The most distinctive residue of this site is a cysteine, the only one in the target. It sits on a strand among charged neighbours, with greasy helix residues close by. The target is a RelE/ParE family toxin from a type II toxin-antitoxin system of Wolbachia, and the binder is an antibody Fv with a heavy chain (HC) and a light chain (LC).

Target sequence: MKKSGEKSYLVRCDRRVLKKHIPALPARIRPIIVDFIDNDLAIDPLSAGKKLHGEFEGYRRAGINTYRIIYSVDTAERTVDVVSAKHRQGVYKQSLKKTKKR

Starting binder, both chains: VH: EVQLVESGGGVVQPGGSLRLSCAASGFTSDDYGEHWVRQAPGKGLEWVSVILVALGLTYYADSVKGRFSISRDDSKNSLYLQMNSLRTEDTALYYCAKSEFLDDFVSLPSALDLAVWGQGTTVTVSS VL: QSVLTQPPSASGTPGQRVTISCSGSSSNIRRYYVNWYQQLPGTAPKLLIYSNNKRPSGVPDRFSGSKSGTSASLAISGLQSEDEADYYCAATDTVKGPVFGGGTKLTVL

This is the structural model for those sequences.
Amino acid sequence: MKKSGEKSYLVRCDRRVLKKHIPALPARIRPIIVDFIDNDLAIDPLSAGKKLHGEFEGYRRAGINTYRIIYSVDTAERTVDVVSAKHRQGVYKQSLKKTKKR
Amino acid sequence: EVQLVESGGGVVQPGGSLRLSCAASGFTSDDYGEHWVRQAPGKGLEWVSVILVALGLTYYADSVKGRFSISRDDSKNSLYLQMNSLRTEDTALYYCAKSEFLDDFVSLPSALDLAVWGQGTTVTVSS
Amino acid sequence: QSVLTQPPSASGTPGQRVTISCSGSSSNIRRYYVNWYQQLPGTAPKLLIYSNNKRPSGVPDRFSGSKSGTSASLAISGLQSEDEADYYCAATDTVKGPVFGGGTKLTVL
Repeated sequence: MKKSGEKSYLVRCDRRVLKKHIPALPARIRPIIVDFIDNDLAIDPLSAGKKLHGEFEGYRRAGINTYRIIYSVDTAERTVDVVSAKHRQGVYKQSLKKTKKR
Repeated sequence: EVQLVESGGGVVQPGGSLRLSCAASGFTSDDYGEHWVRQAPGKGLEWVSVILVALGLTYYADSVKGRFSISRDDSKNSLYLQMNSLRTEDTALYYCAKSEFLDDFVSLPSALDLAVWGQGTTVTVSS
Repeated sequence: QSVLTQPPSASGTPGQRVTISCSGSSSNIRRYYVNWYQQLPGTAPKLLIYSNNKRPSGVPDRFSGSKSGTSASLAISGLQSEDEADYYCAATDTVKGPVFGGGTKLTVL
């Protein structure tokens, strides 16, 4: 799907996403994930994924192939905080300690 | 304490090549980004290239794309810049620098929190 | 020229407050964090401010950064003779990637 629009959100990644999550993905997938984070989430993070509920309340999920990106959006500060980028089988096993605080 | 030492600078004619090296000591190889930044005599800082170490991604300034190639040798804890088709405007002091994770969150596509710098190595391109 | 515009020079006397501006656009400063670097004569640059307004360990609190819209500012209060240096802002640009401002030479009178 072709995305158009102005990047209006500052997208940030938890250091674990950059040091652990993305490097654990297949090499051909990494640039695709980084491109989604830097473009799709920067343009329209509310449409890029859907809300999560329960213990993941306050987060959203986007899917790319078999991979999932978990992020939160602060529409007032216009920031996106990416907290996970994993294969779908493992993405819900982490603690999301930084809900809504930033 | 982390120290970075650049080497490989010199004098070369236009169209020539050089390979710069940056050796690191006292630091782990899991840094976020490793950069080359240059400064022409009497001029300001110009970003040249980065390798995002954990991600294996590289980026270049438009002025050097297709001519310069950044790479890393993990076993030697060393960063390299292969410079081909050199021009007189490439004359500069070349620094290596490292991004550190100073916050829990890092903005993309590249962090410019260059916390560690070397002393630089001089490249002179003259006919 | 850089997409980040700084005045080429600034000056002040000891004890004064000096500000150095960095003008950008919606493709850089409005969207991305701003860093500041100090370069003392004959030395490598030193990270002075990161993430718009945060100081690394060892940087005195008389150095502060701020950002508004497409502009950023470095403020130095209680100016000292050792503050005489070149100062650079830096940010990511959506088209050009990482960029530095043109630099400001600060003279302490």

Every statement about binding here rests on computed interface scoring, not on experiment, and the structures are modelled too. Residues are numbered sequentially along each chain.

The cysteine is the target's C13. In the starting model, HC F105 lies over it and over R12, D14, D81 and V83, while the backbone of HC V106 hydrogen-bonds to its backbone. HC Y32, L55, F101 and L108 cover the greasy helix face around L18, HC D30 forms a salt bridge with K19, and LC R31 and Y33 reach K7, L10 and R12. Each variant below is compared with the incumbent, the best design so far.

## Trial 1: HC D103R and F105S

Both changes fall in CDR-H3. In the incumbent, here the starting design, D103 only grazes the target's R15, while F105 packs against R12, C13, D14, D81 and V83.

The predicted outcome of this pair for engagement of the target is a loss, and the incumbent stays. R103 still only grazes R15. S105 makes just light contact around C13, and LC Y33 no longer packs on R12. Probably a small, polar serine cannot replace the broad aromatic surface of phenylalanine, though the two changes are not separated.

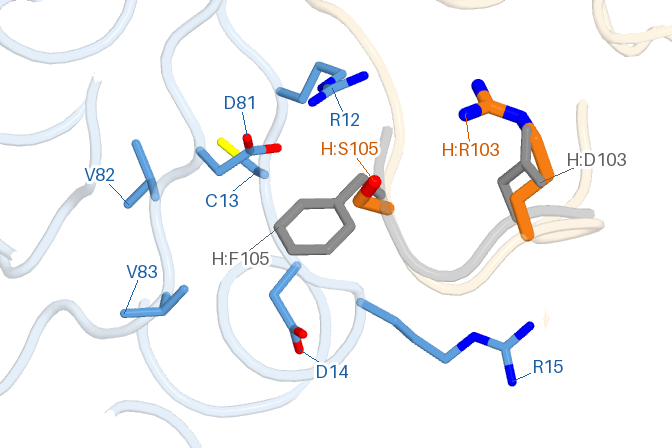
HC F105S and D103R, old side chains gray and new ones orange, beside the target's R12, C13, D14, R15, D81, V82 and V83 in blue. Dashes in these pictures mark polar contacts in a single prediction; a bond that most other predictions lack is treated as absent in the text.

## Trial 2: HC D30H, Y32W and Y59S, LC S26P

In CDR-H1, D30 holds its salt bridge with the target's K19 and Y32 packs on L18. In CDR-H2, Y59 lightly touches V34. LC S26, in CDR-L1, has no steady contact.

The thing to know about this set is that it is predicted to leave the interaction with the target about where it was, so the incumbent stays. H30 merely grazes K19, W32 still packs on L18, and neither S59 nor P26 makes steady contact. Elsewhere, HC L55 trades P23 for V34, S107 packs on L10, and the backbone of L108 bonds to that of V11. These gains may offset the lost salt bridge.

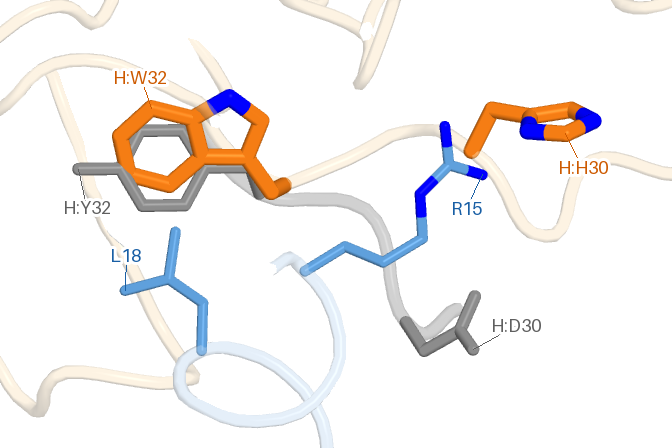
HC D30H and Y32W, with the old binder laid onto the new pose, near the target's R15 and L18.

## Trial 3: HC S107P

This single change sits in CDR-H3, where S107 lightly touches the target's L10, V11 and R12.

Carrying S107P, the binder is probably stronger than the incumbent, and the variant becomes the new incumbent. P107 itself touches the same three residues just as lightly. The differences lie nearby: the backbone of HC L108 now bonds to that of V11, and LC R31 packs on Y9. Proline is stiffer than serine, which may help steady the loop, but the direct contacts alone do not explain the gain.

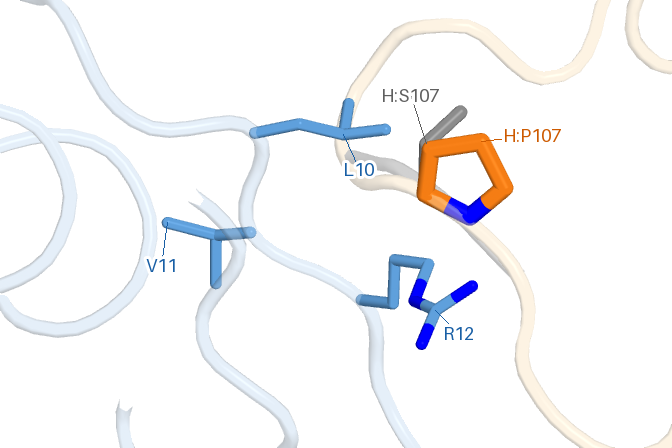
HC S107P beside the target's L10, V11 and R12.

## Trial 4: HC L55I

In CDR-H2, L55 packs on the target's L18, I22 and P23. The change swaps it for a side chain of the same size but a different shape.

For engagement of the target, the predicted outcome of L55I is essentially no change, and the incumbent stays. I55 keeps I22, gives up packing on L18 and P23, and gains a hydrogen bond from its backbone to R30. HC P107 also packs on L10. Both side chains are nonpolar and equally large, which probably explains the near tie.

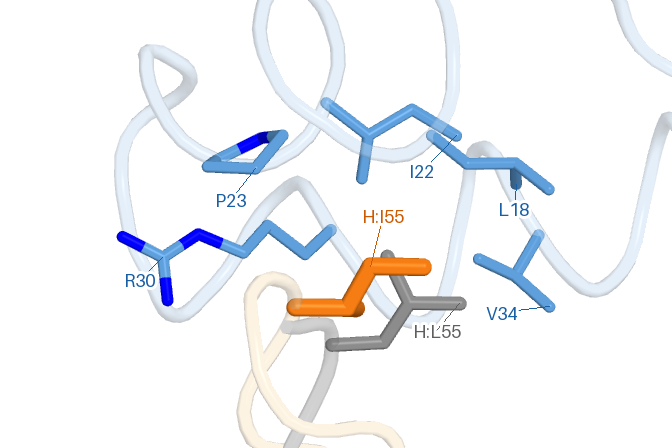
HC L55I beside the target's L18, I22, P23, R30 and V34.

## Trial 5: HC P107L and L108H

These neighbours sit in CDR-H3. P107 lightly touches the target's L10, V11 and R12. L108 packs on C13 and L18, and its backbone bonds to that of V11.

The thing to know about this pair is that it is predicted to weaken the interaction with the target severely; the incumbent stays. L107 does pack on L10, and H108 packs on L18 and V34 and hydrogen-bonds to D38. But the backbone bond to V11 and the packing on C13 are gone, and LC R31 no longer packs on S8 or Y9. Histidine is more polar than leucine, so it may suit this greasy patch poorly, though P107L could share the blame.

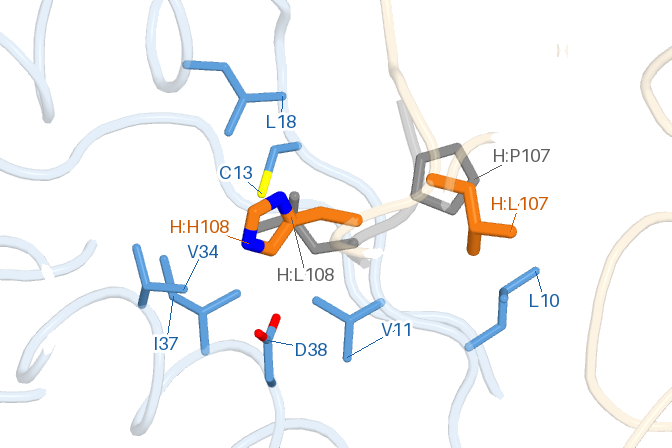
HC L108H and P107L beside the target's L10, V11, C13, L18, V34, I37 and D38.

## Trial 6: HC Y32L, A54D and F101M, LC T94N

Y32 packs on the target's L18. A54, in CDR-H2, brushes L18 and P23. F101, in CDR-H3, packs on R15, L18 and K19, with a backbone hydrogen bond to R15. LC T94, in CDR-L3, grazes K7.

Carrying these four changes, the binder is probably stronger than the incumbent, and it takes over that place. L32 only grazes L18, but D54 forms a salt bridge with K19 and packs on P23, M101 keeps its three packing partners, and N94 packs on K7. The backbones of HC D31 and L55 gain hydrogen bonds to K19 and R30, and P107 packs on L10. HC D30 loses its salt bridge with K19, and L108 loses its V11 bond and its packing on C13. The opposite charges of D54 and K19 are a likely contributor, but no single change can be credited.

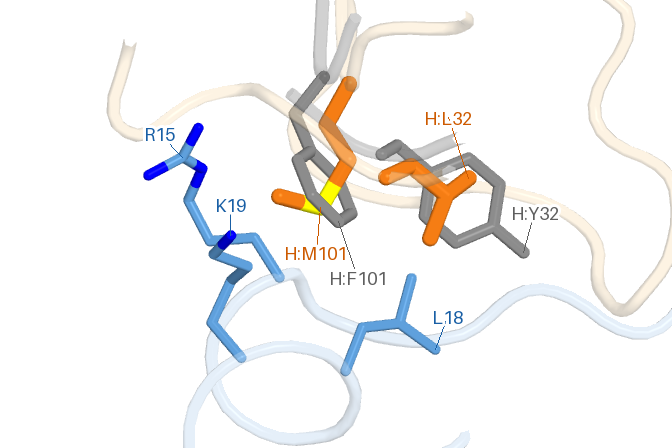
HC F101M and Y32L beside the target's R15, L18 and K19.

## Trial 7: LC Y32S

In CDR-L1, Y32 packs on the target's L10. The change replaces a large aromatic ring with a small polar group.

The predicted outcome of Y32S for engagement of the target is no real change, so the incumbent stays. S32 only grazes L10. The ring's contact is apparently dispensable, perhaps because other binder residues, such as LC Y33, also cover L10.

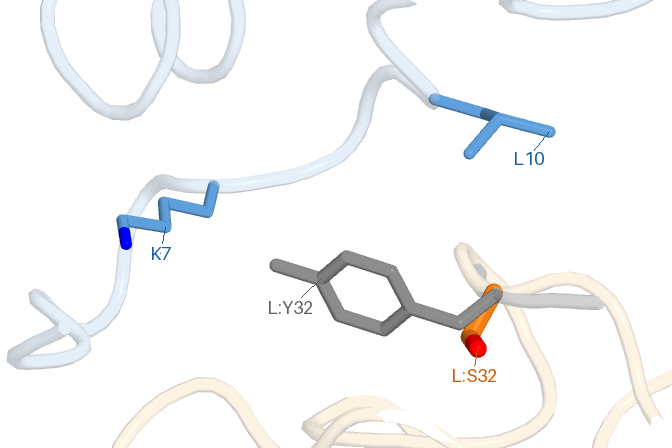
LC Y32S beside the target's K7 and L10.

## Trial 8: HC Y59D and M101G, LC Y32F and Y33R

HC Y59 lightly touches the target's V34, and M101 packs on R15, L18 and K19. LC Y32 packs on L10, and Y33 packs on L10 and R12 while hydrogen-bonding to R12.

The thing to know about this set is that it is predicted to weaken the interaction with the target greatly. The incumbent stays. F32 keeps L10, but D59 and R33 have no steady contact, and G101 offers only a backbone hydrogen bond to R15. HC L55 shifts towards L18 and V34, losing P23 and its bond to R30; L57 loses P31; and L108 regains its backbone bond to V11. The likeliest reason is the loss of the side-chain contacts at HC 101 and LC 33 together, which this variant cannot separate.

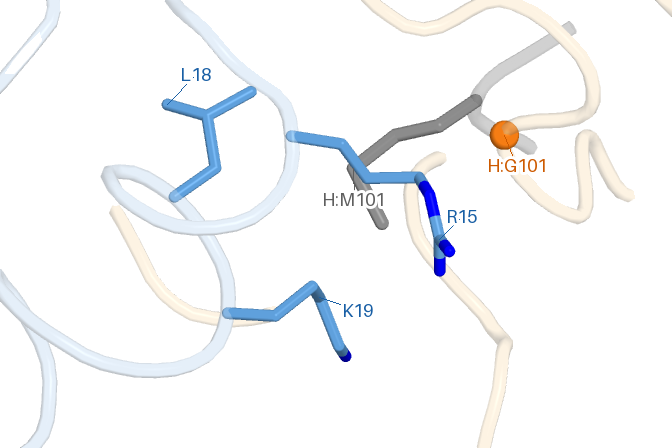
HC M101G beside the target's R15, L18 and K19.

## Trial 9: HC A111N, LC R31V

HC A111, in CDR-H3, has no steady target contact. LC R31, in CDR-L1, packs on the target's S8 and Y9.

Carrying both changes, the binder is probably stronger than the incumbent, and it becomes the new one. N111 still touches nothing steadily, and V31 keeps S8 but not Y9. HC L108 now also packs on V34. Removing a positive charge near the target's K7 may help, but the contacts explain the gain only in part.

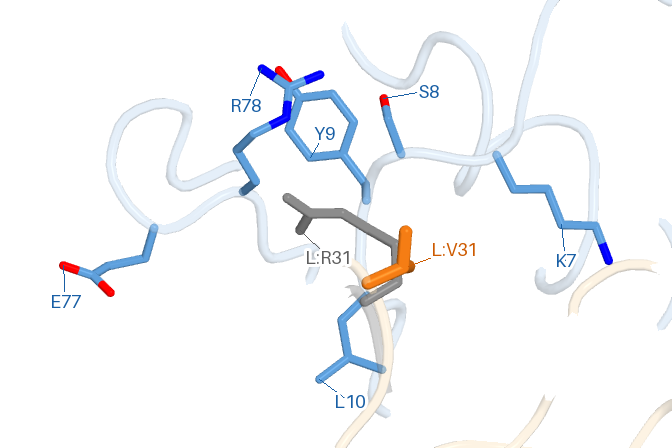
LC R31V beside the target's K7, S8, Y9, L10, E77 and R78.

## Trial 10: HC L57F and Y59K

Both positions are in CDR-H2. L57 packs on the target's P31 and V34, and Y59 lightly touches V34.

The predicted outcome of this pair for engagement of the target is roughly no change; the incumbent stays. F57 keeps V34 but not P31, and K59 has no steady contact. D54 loses its salt bridge with K19 and L108 its packing on V34, while L55 and V106 gain packing on L18 and L108 regains its backbone bond to V11. Gains and losses seem to balance.

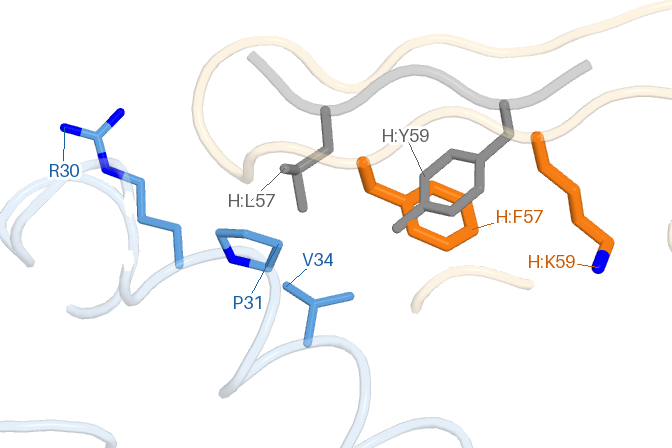
HC L57F and Y59K beside the target's R30, P31 and V34.

## Trial 11: HC D54I and L57W

D54 forms a salt bridge with the target's K19 and packs on P23. L57 packs on P31 and V34.

The thing to know about this pair is that it is predicted to weaken the interaction with the target, so the incumbent stays. I54 packs on L18 and P23, and W57 keeps both of its partners. However, L55 loses P23 and L108 loses V34. Isoleucine has no charge to pair with K19, a plausible reason, although L57W is not ruled out.

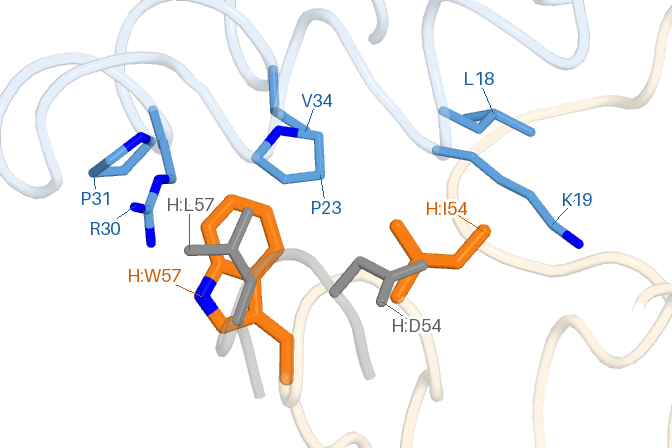
HC D54I and L57W beside the target's L18, K19, P23, R30, P31 and V34.

## Trial 12: HC D31L, P107L and L108M, LC N94D

The backbone of HC D31 bonds to the target's K19. P107 packs on L10, L108 on L18 and V34, and LC N94 on K7.

Carrying these four changes, the binder is probably weaker than the incumbent, which stays. Yet L31 keeps the backbone bond, L107 packs on L10 and R12, M108 adds I22 to its partners, and D94 still packs on K7. The contacts do not explain the loss.

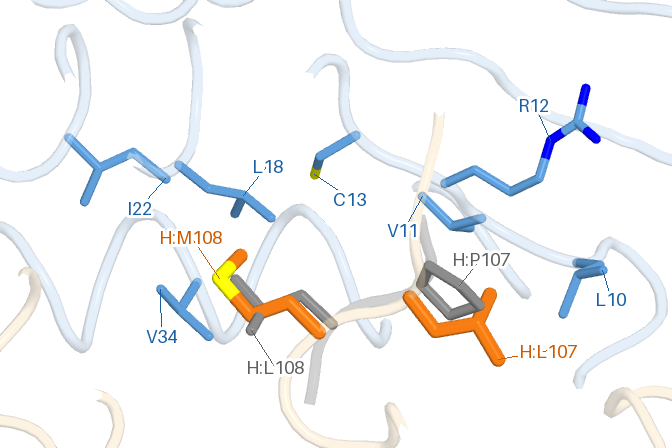
HC L108M and P107L beside the target's L10, V11, R12, C13, L18, I22 and V34.

## Trial 13: HC D31W, D54I, L55Q and F105E

D31 offers its backbone bond to the target's K19, and D54 its salt bridge there plus packing on P23. L55 packs on I22 and P23, with a backbone bond to R30. F105 covers R12, C13, D14, D81 and V83.

The predicted outcome of this set for engagement of the target is a heavy loss, and the incumbent stays. The model does not settle on a trustworthy placement, so no new contacts can be read. One likely factor is that E105 would bring negative charge towards D14 and D81.

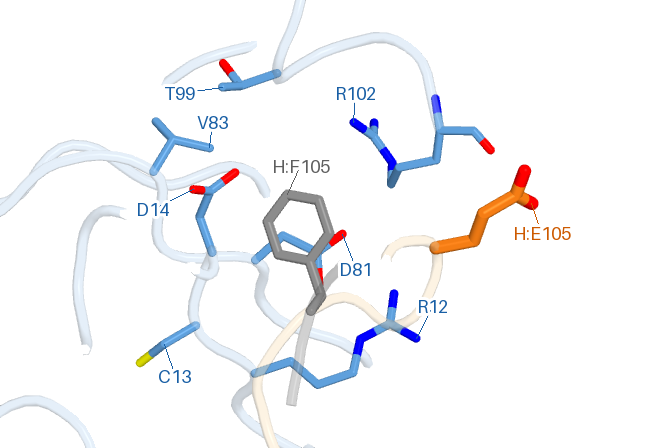
HC F105E, with the variant laid onto the earlier design's pose, near the target's R12, C13, D14, D81, V83, T99 and R102.

## Trial 14: HC L55I

The change from trial 4 returns on a different background. L55 now packs on the target's I22 and P23, with its backbone bonded to R30.

The thing to know about L55I here is that it is again predicted to leave the interaction with the target much as it was. The incumbent stays. I55 keeps every one of those contacts, as expected for a nonpolar side chain of equal size.

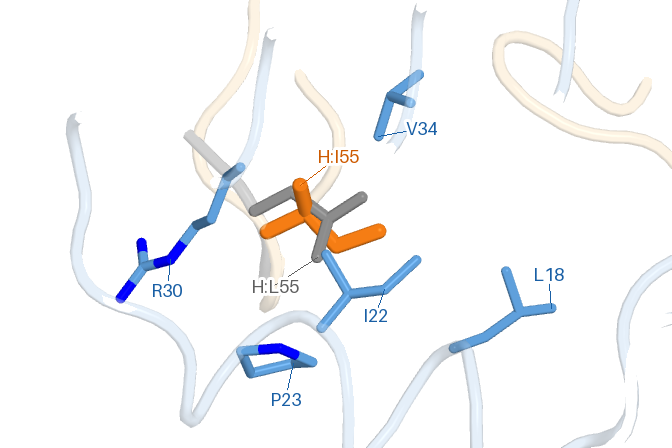
HC L55I beside the target's L18, I22, P23, R30 and V34.

## Trial 15: HC M101F and P107S, LC V31R and N94T

All four changes restore residues of the starting design. M101 packs on the target's R15, L18 and K19, P107 on L10, LC V31 on S8, and LC N94 on K7.

Carrying them, the binder is probably far weaker than the incumbent, which stays. F101 loses L18, S107 only grazes L10, and T94 has no steady contact. R31 packs on L10, and its side chain hydrogen-bonds to the backbone of Y9. HC V106 gains L18, but L57 loses P31 and P109 loses D38. The combined loss of packing is a likely reason, with no single culprit identified.

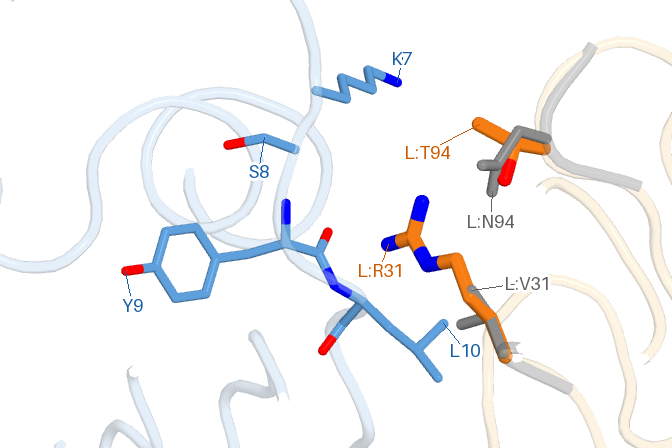
LC V31R and N94T, with the old binder laid onto the new pose, near the target's K7, S8, Y9 and L10.

The best design overall is the variant from trial 9, predicted to bind far better than the start. It carries HC Y32L, A54D, F101M, S107P and A111N, with LC R31V and T94N.

Final binder, both chains: VH: EVQLVESGGGVVQPGGSLRLSCAASGFTSDDLGEHWVRQAPGKGLEWVSVILVDLGLTYYADSVKGRFSISRDDSKNSLYLQMNSLRTEDTALYYCAKSEMLDDFVPLPSNLDLAVWGQGTTVTVSS VL: QSVLTQPPSASGTPGQRVTISCSGSSSNIRVYYVNWYQQLPGTAPKLLIYSNNKRPSGVPDRFSGSKSGTSASLAISGLQSEDEADYYCAATDNVKGPVFGGGTKLTVL

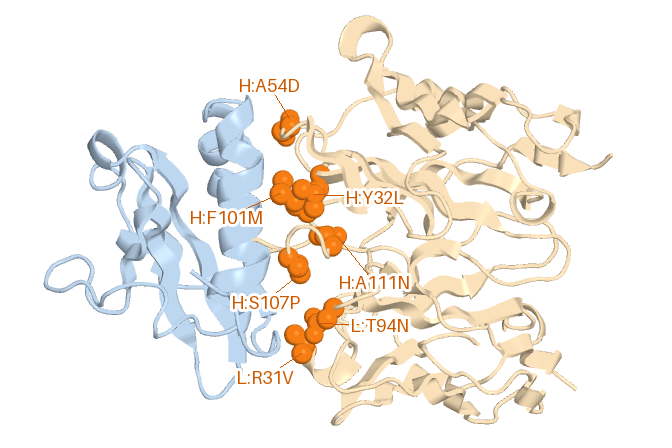
The whole final complex, target pale blue and binder pale orange, with side chains that differ from the start as orange spheres.

## What this target wants from a binder

The predictions favor a large aromatic residue at HC 105, over C13 and its neighbours; both variants that replace F105 with something polar or charged lose, though each carries other changes. At HC 107, proline has the clearest support, since S107P improves the design alone. Leucine and serine there appear only in losing combinations.

Facing the helices, HC 55 wants a nonpolar side chain, and leucine and isoleucine serve equally well. HC 57 tolerates phenylalanine, while tryptophan is unresolved. Leucine is the safest choice at HC 108, and methionine at HC 101, where glycine and phenylalanine both appear in heavily losing sets. An acid at HC 54 suits K19, though its benefit is never isolated.

On the light chain, Y33 is worth keeping for L10 and R12, whereas Y32 can become serine at little predicted cost. Valine at LC 31 and asparagine at LC 94 belong to the best design, with their separate effects unknown.

What to avoid, as far as these predictions go, is polar or charged groups in the greasy patches, acids beside D14 and D81, and giving up several packing contacts at once.